The target was an Lrp/AsnC family transcriptional regulator from Euryarchaeota.

Target sequence: MNMLDETDKKILEMLMENSRMTYADIARKLGISEATIFKRIKKLKDEGVIEYFTLQVDPSKIGRDVCLSIGMTVNPVLLDKIAKKLSNFDEVSEVYITVGEHNIIAHALIKDNDAFNEFLMNKIYKLEGITKIDINIILKKLKARIKL

Starting antibody Fv, with VH and VL each numbered sequentially: VH: EVQLQQSGPELVQPGASVKISCKTSGYTNIFLYMHWVKQSHGKSLEWIGGILVEYDKTSYKQSFKDKATLTVDKSSSTAYMELNSLTSEDSAVYYCATNTMDYWGQGTLVTVSA VL: DILLTQSPAILSVSPGERVSFSCRASQSVSKYLHWFQQRINGSPRLLIEYADVLGSGIPSRFSGSGSGTDFTLTINSVESEDIADYYCQQSYSKPETFGSGTKLEIK

Co-folded model of the target and the binder:
Amino acid sequence: MNMLDETDKKILEMLMENSRMTYADIARKLGISEATIFKRIKKLKDEGVIEYFTLQVDPSKIGRDVCLSIGMTVNPVLLDKIAKKLSNFDEVSEVYITVGEHNIIAHALIKDNDAFNEFLMNKIYKLEGITKIDINIILKKLKARIKL
Amino acid sequence: EVQLQQSGPELVQPGASVKISCKTSGYTNIFLYMHWVKQSHGKSLEWIGGILVEYDKTSYKQSFKDKATLTVDKSSSTAYMELNSLTSEDSAVYYCATNTMDYWGQGTLVTVSA
Amino acid sequence: DILLTQSPAILSVSPGERVSFSCRASQSVSKYLHWFQQRINGSPRLLIEYADVLGSGIPSRFSGSGSGTDFTLTINSVESEDIADYYCQQSYSKPETFGSGTKLEIK
Repeated sequence: MNMLDETDKKILEMLMENSRMTYADIARKLGISEATIFKRIKKLKDEGVIEYFTLQVDPSKIGRDVCLSIGMTVNPVLLDKIAKKLSNFDEVSEVYITVGEHNIIAHALIKDNDAFNEFLMNKIYKLEGITKIDINIILKKLKARIKL
Repeated sequence: EVQLQQSGPELVQPGASVKISCKTSGYTNIFLYMHWVKQSHGKSLEWIGGILVEYDKTSYKQSFKDKATLTVDKSSSTAYMELNSLTSEDSAVYYCATNTMDYWGQGTLVTVSA
Repeated sequence: DILLTQSPAILSVSPGERVSFSCRASQSVSKYLHWFQQRINGSPRLLIEYADVLGSGIPSRFSGSGSGTDFTLTINSVESEDIADYYCQQSYSKPETFGSGTKLEIK
């Protein structure tokens, strides 16, 4: 894994603030050529430092008013399979294999309380190998950014 | 290992009722959902309904709401399906299946005599 | 109700050949599409869950793909024990529904 230099860090910081910045804008602000910016960003993408570009949406503005954190203890031999099944659920936005009391943590974005009950009864409770489940309703997301 | 053992074949007269059992063994998950599925001779599979055992919560396909009744006896780990007012169209093999239909019973043949 | 259309009704192949089964849903079922094998006089057996997750104890020659409305089950090298009927099933919307099936024959 290669170390990021100061130029790479500055490029990442600019794109984290505004991913629609043009290479020309970045080049002008950093005082280096646009061709260099292109090569640096290509390197960051090729090496997987930049995983992908997407957009952030407010879940409540797209009809997802209930946010959940679901901790699960799953039989270890089924762990990868259950994590993959969770990743295929439309309601599930994040899935982690973890170490601790739980070995899976998942986040879900749900329409309302009726949909929450339906999601539990028809999807979560049908998963095999769950020996413990803890469900937390997330009231407020305060931070979800990397700071370099 | 999870096993589902269903009750044996039934030969019944039109208008009668039948109650099929499905006993679960080797199951260790904290929740169990039991599906019931019909397969008429030479035909595809048809979902009848299901029951979430821990809460006695049932769901039925509309066409089976007045035909089938799903129950469970938690102390014996046995799910039941009762079919009422039987006609020749109810002659089929009936299966129970767990959760995502990952484990199936052996099937119960119901034959409604003319 | 969501209609699942399986094609063809019969597949006839030689041992060792690659075979693919098609299932098309009348509306999107996301990845909530599952595949089952039923041998003569047997109970259905889960092969693939959630489009592409291999069932427990299922040989790796079976695989699944697809999302939305078009799904494929593949056997990469058919064996004689694979003679059976194959069904797709959706769990996206109640009532859950099954396809009409595809029969696999070995020449």

All structures and binding effects described here are model predictions, and experiments might show something different.

The first design combined VH F31Y with VH Y55F and was predicted to destabilize the complex. In the starting Fv, VH F31 rested against target Y125, and VH Y55 against target M121 and Y125. The edits added a hydroxyl to one ring and removed it from the other. The variant could not be placed reliably on the target, so contacts offered no explanation, and the starting Fv remained the incumbent.

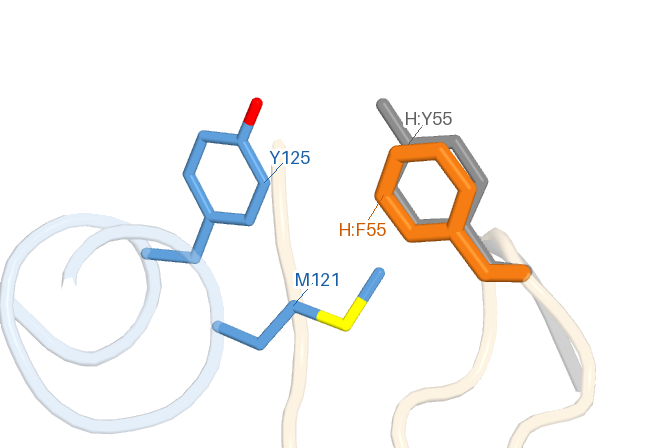
VH Y55F beside target M121 and Y125, with the old side chain in gray, the new one in orange and target residues in blue. The close-ups each come from a single predicted structure, whose polar contacts are dashed; the text counts only contacts that most of the models share.

With VH D102S and VL D52N, the second design was more likely to bind, by the model. VH D102 had held a negative charge close to target E128. Serine instead hydrogen-bonded to that glutamate and packed against it, as VH N99 now did too. VL N52 gave up the aspartate's salt bridge to target K84 but kept a backbone hydrogen bond to K84 and a hydrogen bond to target N88. Relief of charge repulsion was a plausible source of the gain, although neither edit was tested alone. Both were carried forward.

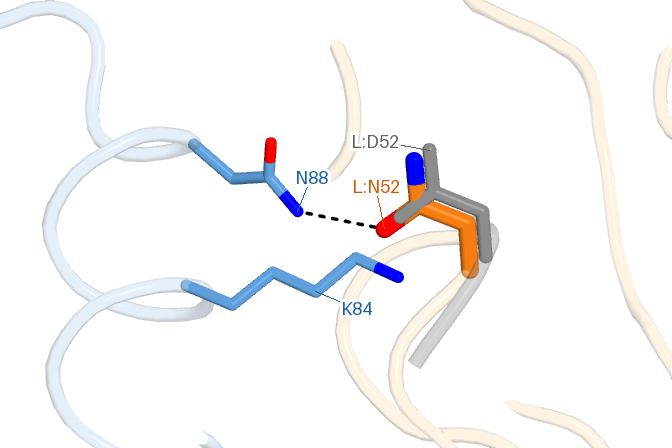
VL D52N with target K84 and N88.

VH I30E was predicted to destabilize the complex relative to this new incumbent. The isoleucine had lain against target I130, T131 and K132, with a hydrogen bond joining its backbone to that of I130. Glutamate only grazed I130 and T131. A carboxylate, which is costly to remove from water, was probably a poor substitute for nonpolar packing, even near a lysine. The edit was dropped.

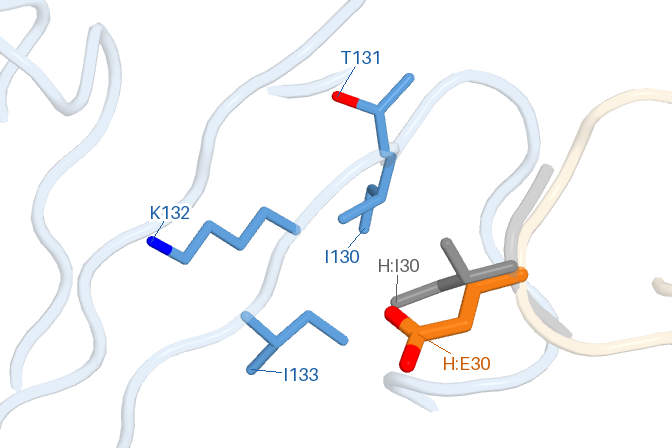
VH I30E with target I130, T131, K132 and I133.

Together, VH I30M and VH F31Y were predicted to stabilize the complex. The flexible methionine stayed against target T131 and K132, although the contacts with target I130 were lost. The tyrosine met target Y125 as phenylalanine had, and VL N52 gained packing against target K84. These modest shifts did not clearly explain the gain or assign it to either edit. The pair became part of the incumbent.

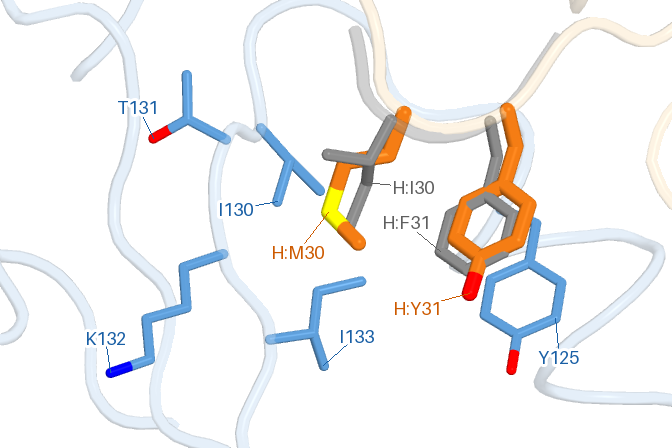
VH I30M and VH F31Y with target Y125 and I130 through I133.

The design carrying VH M30Y was less likely to bind, by the model. Where methionine had packed against target T131 and K132, tyrosine made only glancing contact with target T131 and I133. VH K57 also lost its contact with target M121. The rigid ring may have been less able to follow the surface of the target strand, and methionine was retained.

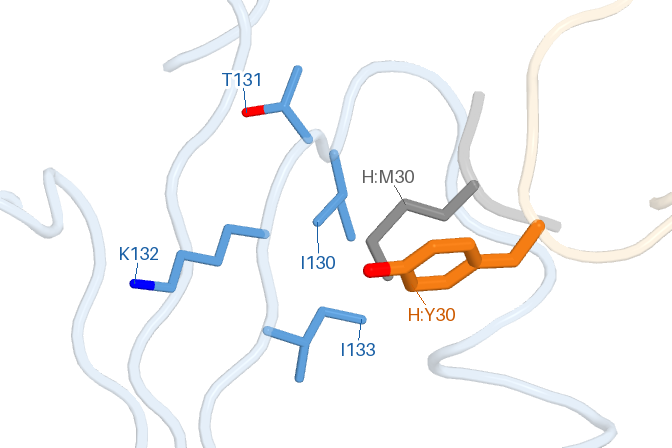
VH M30Y beside target I130 through I133.

VH M30F was also predicted to destabilize the complex. Phenylalanine preserved the packing against target T131 and K132, but VH Y55 separated from target Y125, and VH K57 from target M121. Both aromatic replacements had thus cost contacts in CDR-H2, suggesting that a ring at VH position 30 disturbed the seating of the neighboring loop. The incumbent stood.

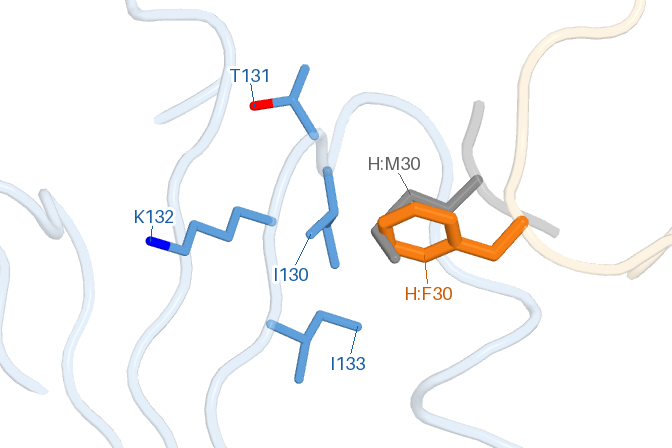
VH M30F beside target I130 through I133.

VL K31P left the Fv far less likely to bind, by the model, and was rejected. In the incumbent, this CDR-L1 lysine lay against target N88 and hydrogen-bonded to it. No dependable bound arrangement emerged for the variant. Proline lacks both the long polar side chain and a backbone amide hydrogen, and it restricts loop geometry, so a lost contact or a distorted loop could have been responsible.

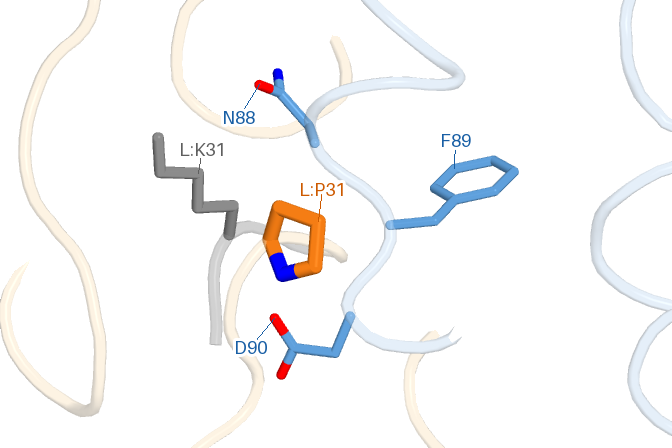
VL K31P with target N88, F89 and D90.

For VH S102Q, the prediction was a strong destabilization of the complex. The serine's hydrogen bond to target E128 gave way to marginal contact, and VH N99 lost both its hydrogen bond and its packing with the same glutamate. A new hydrogen bond from VH Y103 to E128 evidently did not compensate. Glutamine is also neutral and polar, so its greater length was the likely problem in this part of CDR-H3. Serine was kept.

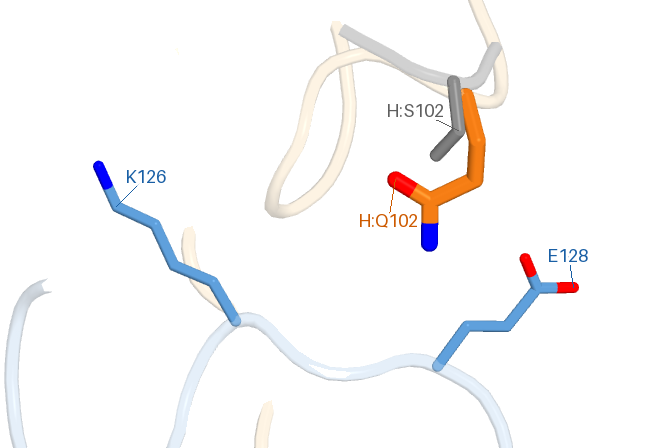
VH S102Q with target K126 and E128.

The ninth design paired VL Y32Q with VL N52K and was much less likely to bind, by the model. VL Y32 had packed against target F89 and K123 while hydrogen-bonding to target E91 and the backbone of target D90. VL N52 had engaged target K84 and N88. The edits removed an aromatic surface and put a positive charge near a target lysine, but without a trustworthy structure neither could be singled out. Both were discarded.

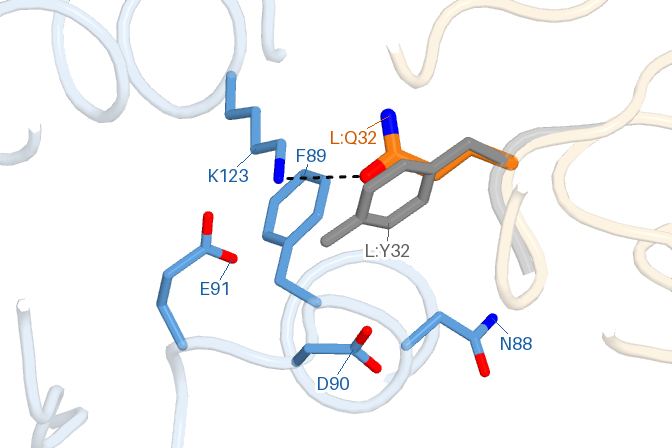
VL Y32Q with target N88, F89, D90, E91 and K123.

Combining VH S102K with VL Y32F was predicted to destabilize the complex severely, and the incumbent was unchanged. The variant's position on the target was again uncertain. Lysine might have complemented the charge of target E128, but like glutamine it is much longer than serine. Phenylalanine, meanwhile, lacked the hydroxyl available for hydrogen bonding near target D90 and E91. Either change could have contributed.

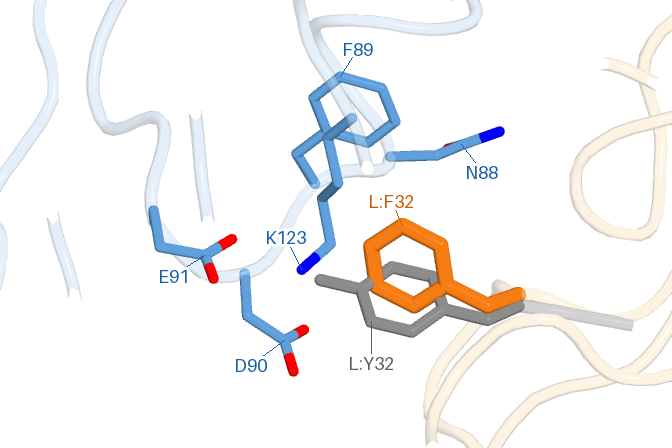
VL Y32F, laid onto the earlier design's pose, with target N88 through E91 and K123.

VH M30I and VL N52D, which restored two starting residues, gave a design that was less likely to bind, by the model. Isoleucine contacted target I130 and T131 in place of T131 and K132. Aspartate recovered the salt bridge to target K84 but lost the backbone hydrogen bond and packing there, and VL K31 lost its hydrogen bond to target N88. The regained charge pair was apparently not enough to offset the other changes, and neither reversion was adopted.

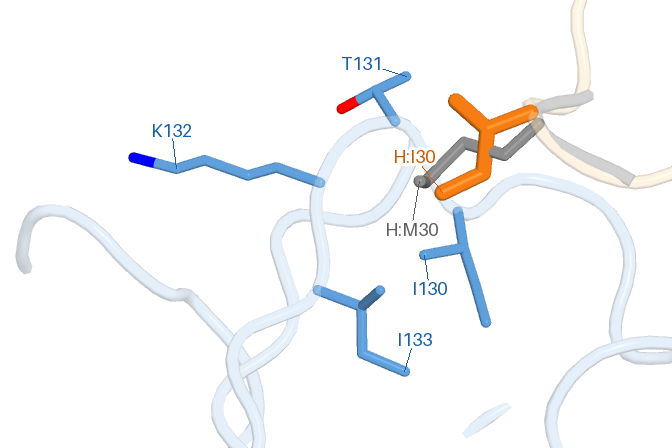
VH M30I with target I130 through I133.

VH Y31Q was predicted to destabilize the complex. Glutamine still lay against target Y125, but VH M30 came away from target T131 and K132, and VH Y55 from Y125. The aromatic ring therefore seemed to support the packing of nearby binder residues as well as making its own contact. Tyrosine stayed in the incumbent.

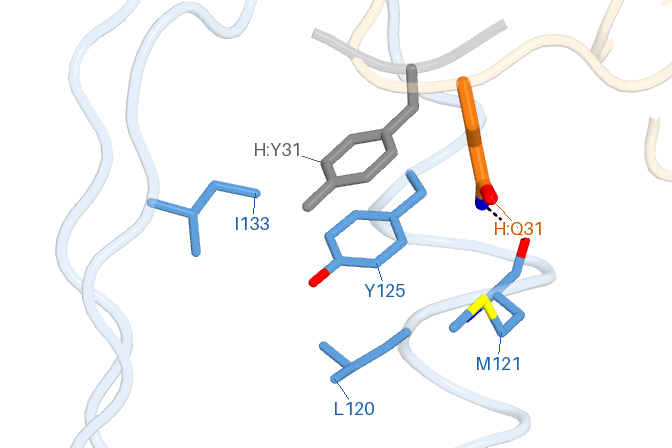
VH Y31Q with target L120, M121, Y125 and I133.

VL Y32D made the Fv more likely to bind, by the model. Aspartate formed a salt bridge with target K123, replacing the tyrosine's packing against target F89 and K123 and its hydrogen bonds to target D90 and E91. The hydrogen bond from VL K31 to target N88 also disappeared. A short acidic side chain paired with the lysine appeared to be worth more than the ring's broader contacts, despite the acidic target residues nearby. This design became the incumbent.

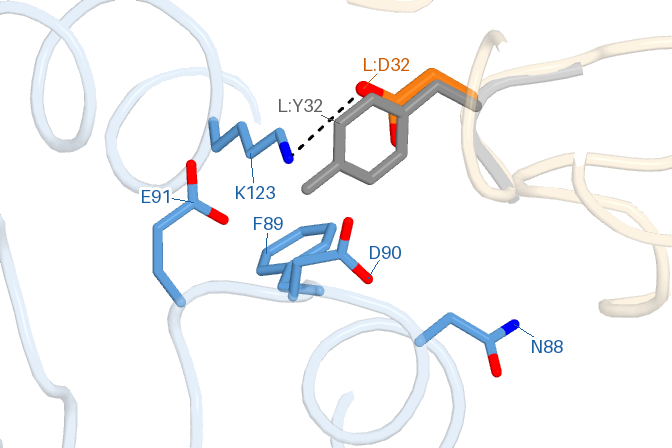
VL Y32D with target N88 through E91 and K123.

A design with VH Y31I and VL E96Q was predicted to destabilize the complex and was set aside. Isoleucine maintained contact with target Y125, but the neutral VL Q96 only brushed target K126, with which glutamate had formed a salt bridge. Packing was lost between VH M30 and target T131 and between VH Y55 and target Y125, echoing the earlier removal of the VH Y31 ring. VL K94 also lost its hydrogen bond to target N122, while VL K31 regained its bond to target N88. Both edits plausibly carried a cost.

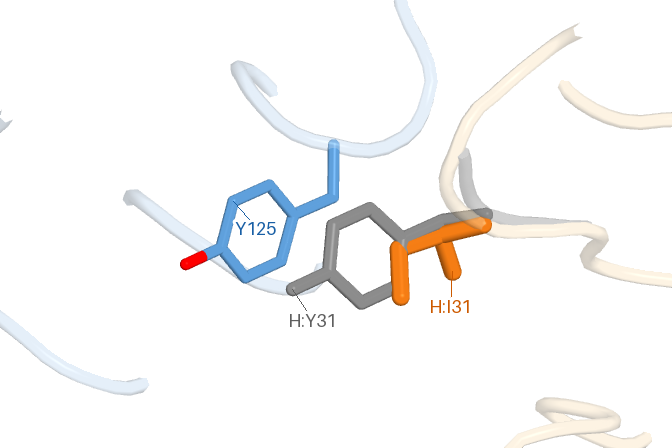
VH Y31I beside target Y125.

With VL S30L and VL D32T, the Fv was far less likely to bind, by the model. VL S30 had hydrogen-bonded to target D90, which a leucine side chain cannot do, and threonine lacked the charge that had paired VL D32 with target K123. Loss of these polar interactions was a reasonable explanation, though the variant yielded no reliable complex to confirm it. Neither edit was kept.

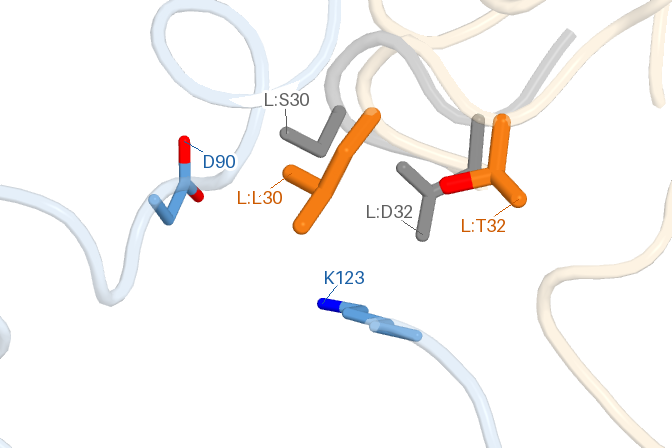
VL S30L and VL D32T with target D90 and K123.

VH K57I together with VL N52Y was predicted to destabilize the complex greatly. Isoleucine packed against target M121 as lysine had, although VH Y55 lost its contact with that methionine. VL Y52 scarcely engaged target K84 and N88, forfeiting the asparagine's hydrogen bonds, and the backbone hydrogen bond from VL Y50 to N88 was also lost. New packing of VH Y31 against target I133 and a backbone hydrogen bond from VL S91 to target N122 did not make up the difference. The contacts pointed toward a bulky ring disrupting CDR-L2, but the edits were not separated, and both were dropped.

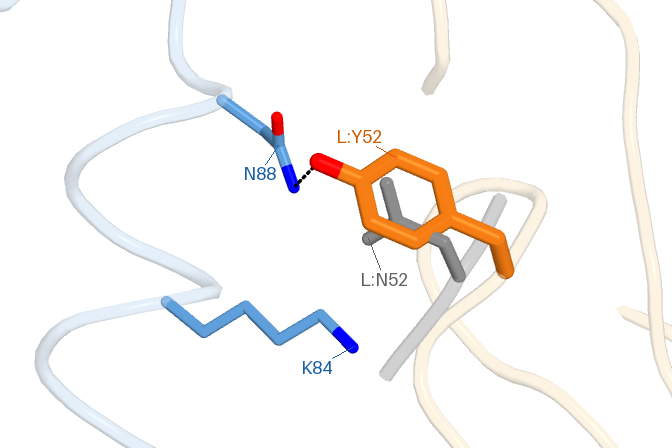
VL N52Y with target K84 and N88.

The best design overall was the thirteenth, which carried VH I30M, F31Y and D102S with VL Y32D and D52N. By the model, it was far more likely to bind than the starting Fv, and its interface was predicted with moderate confidence.

Final Fv sequence: VH: EVQLQQSGPELVQPGASVKISCKTSGYTNMYLYMHWVKQSHGKSLEWIGGILVEYDKTSYKQSFKDKATLTVDKSSSTAYMELNSLTSEDSAVYYCATNTMSYWGQGTLVTVSA VL: DILLTQSPAILSVSPGERVSFSCRASQSVSKDLHWFQQRINGSPRLLIEYANVLGSGIPSRFSGSGSGTDFTLTINSVESEDIADYYCQQSYSKPETFGSGTKLEIK

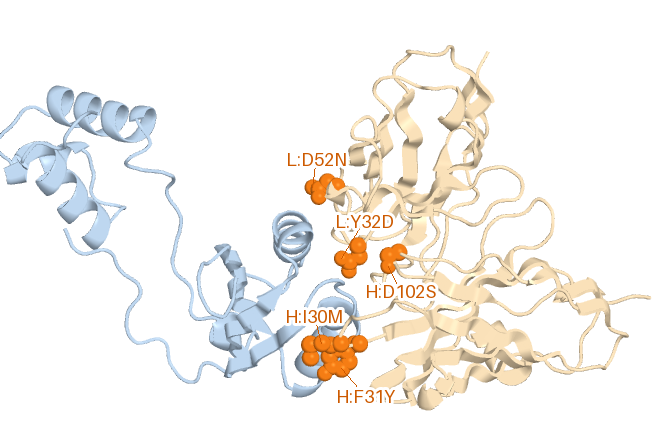
The whole final complex, with the target in pale blue, the binder in pale orange and side chains that differ from the start as orange spheres.

Taken together, the predictions favored a binder that met the target's helical lysines with well-placed acids: VL D32 at K123, VL E96 at K126 and the unvaried VL E49 at K85. Target K84 was a possible exception, since the better designs had a neutral VL N52 hydrogen-bonding there and to target N88, although that position was never edited alone. Opposite the target's acids, the favored design used small hydrogen-bond donors, with VH S102 and N99 at E128 and VL S30 at D90. For packing, the predictions preferred a flexible, nonpolar VH M30 along target T131 to I133 and an aromatic VH Y31 against target Y125, while VH L52, Y55 and K57 covered target M121.

The predictions disfavored glutamate or an aromatic ring at VH 30, loss of the ring at VH 31, a long side chain or probably an acid at VH 102, and proline at VL 31. On the weaker evidence of paired edits, they also argued against large residues at VL 52 and against removing the hydroxyl of VL S30 or the charges of VL D32 and E96.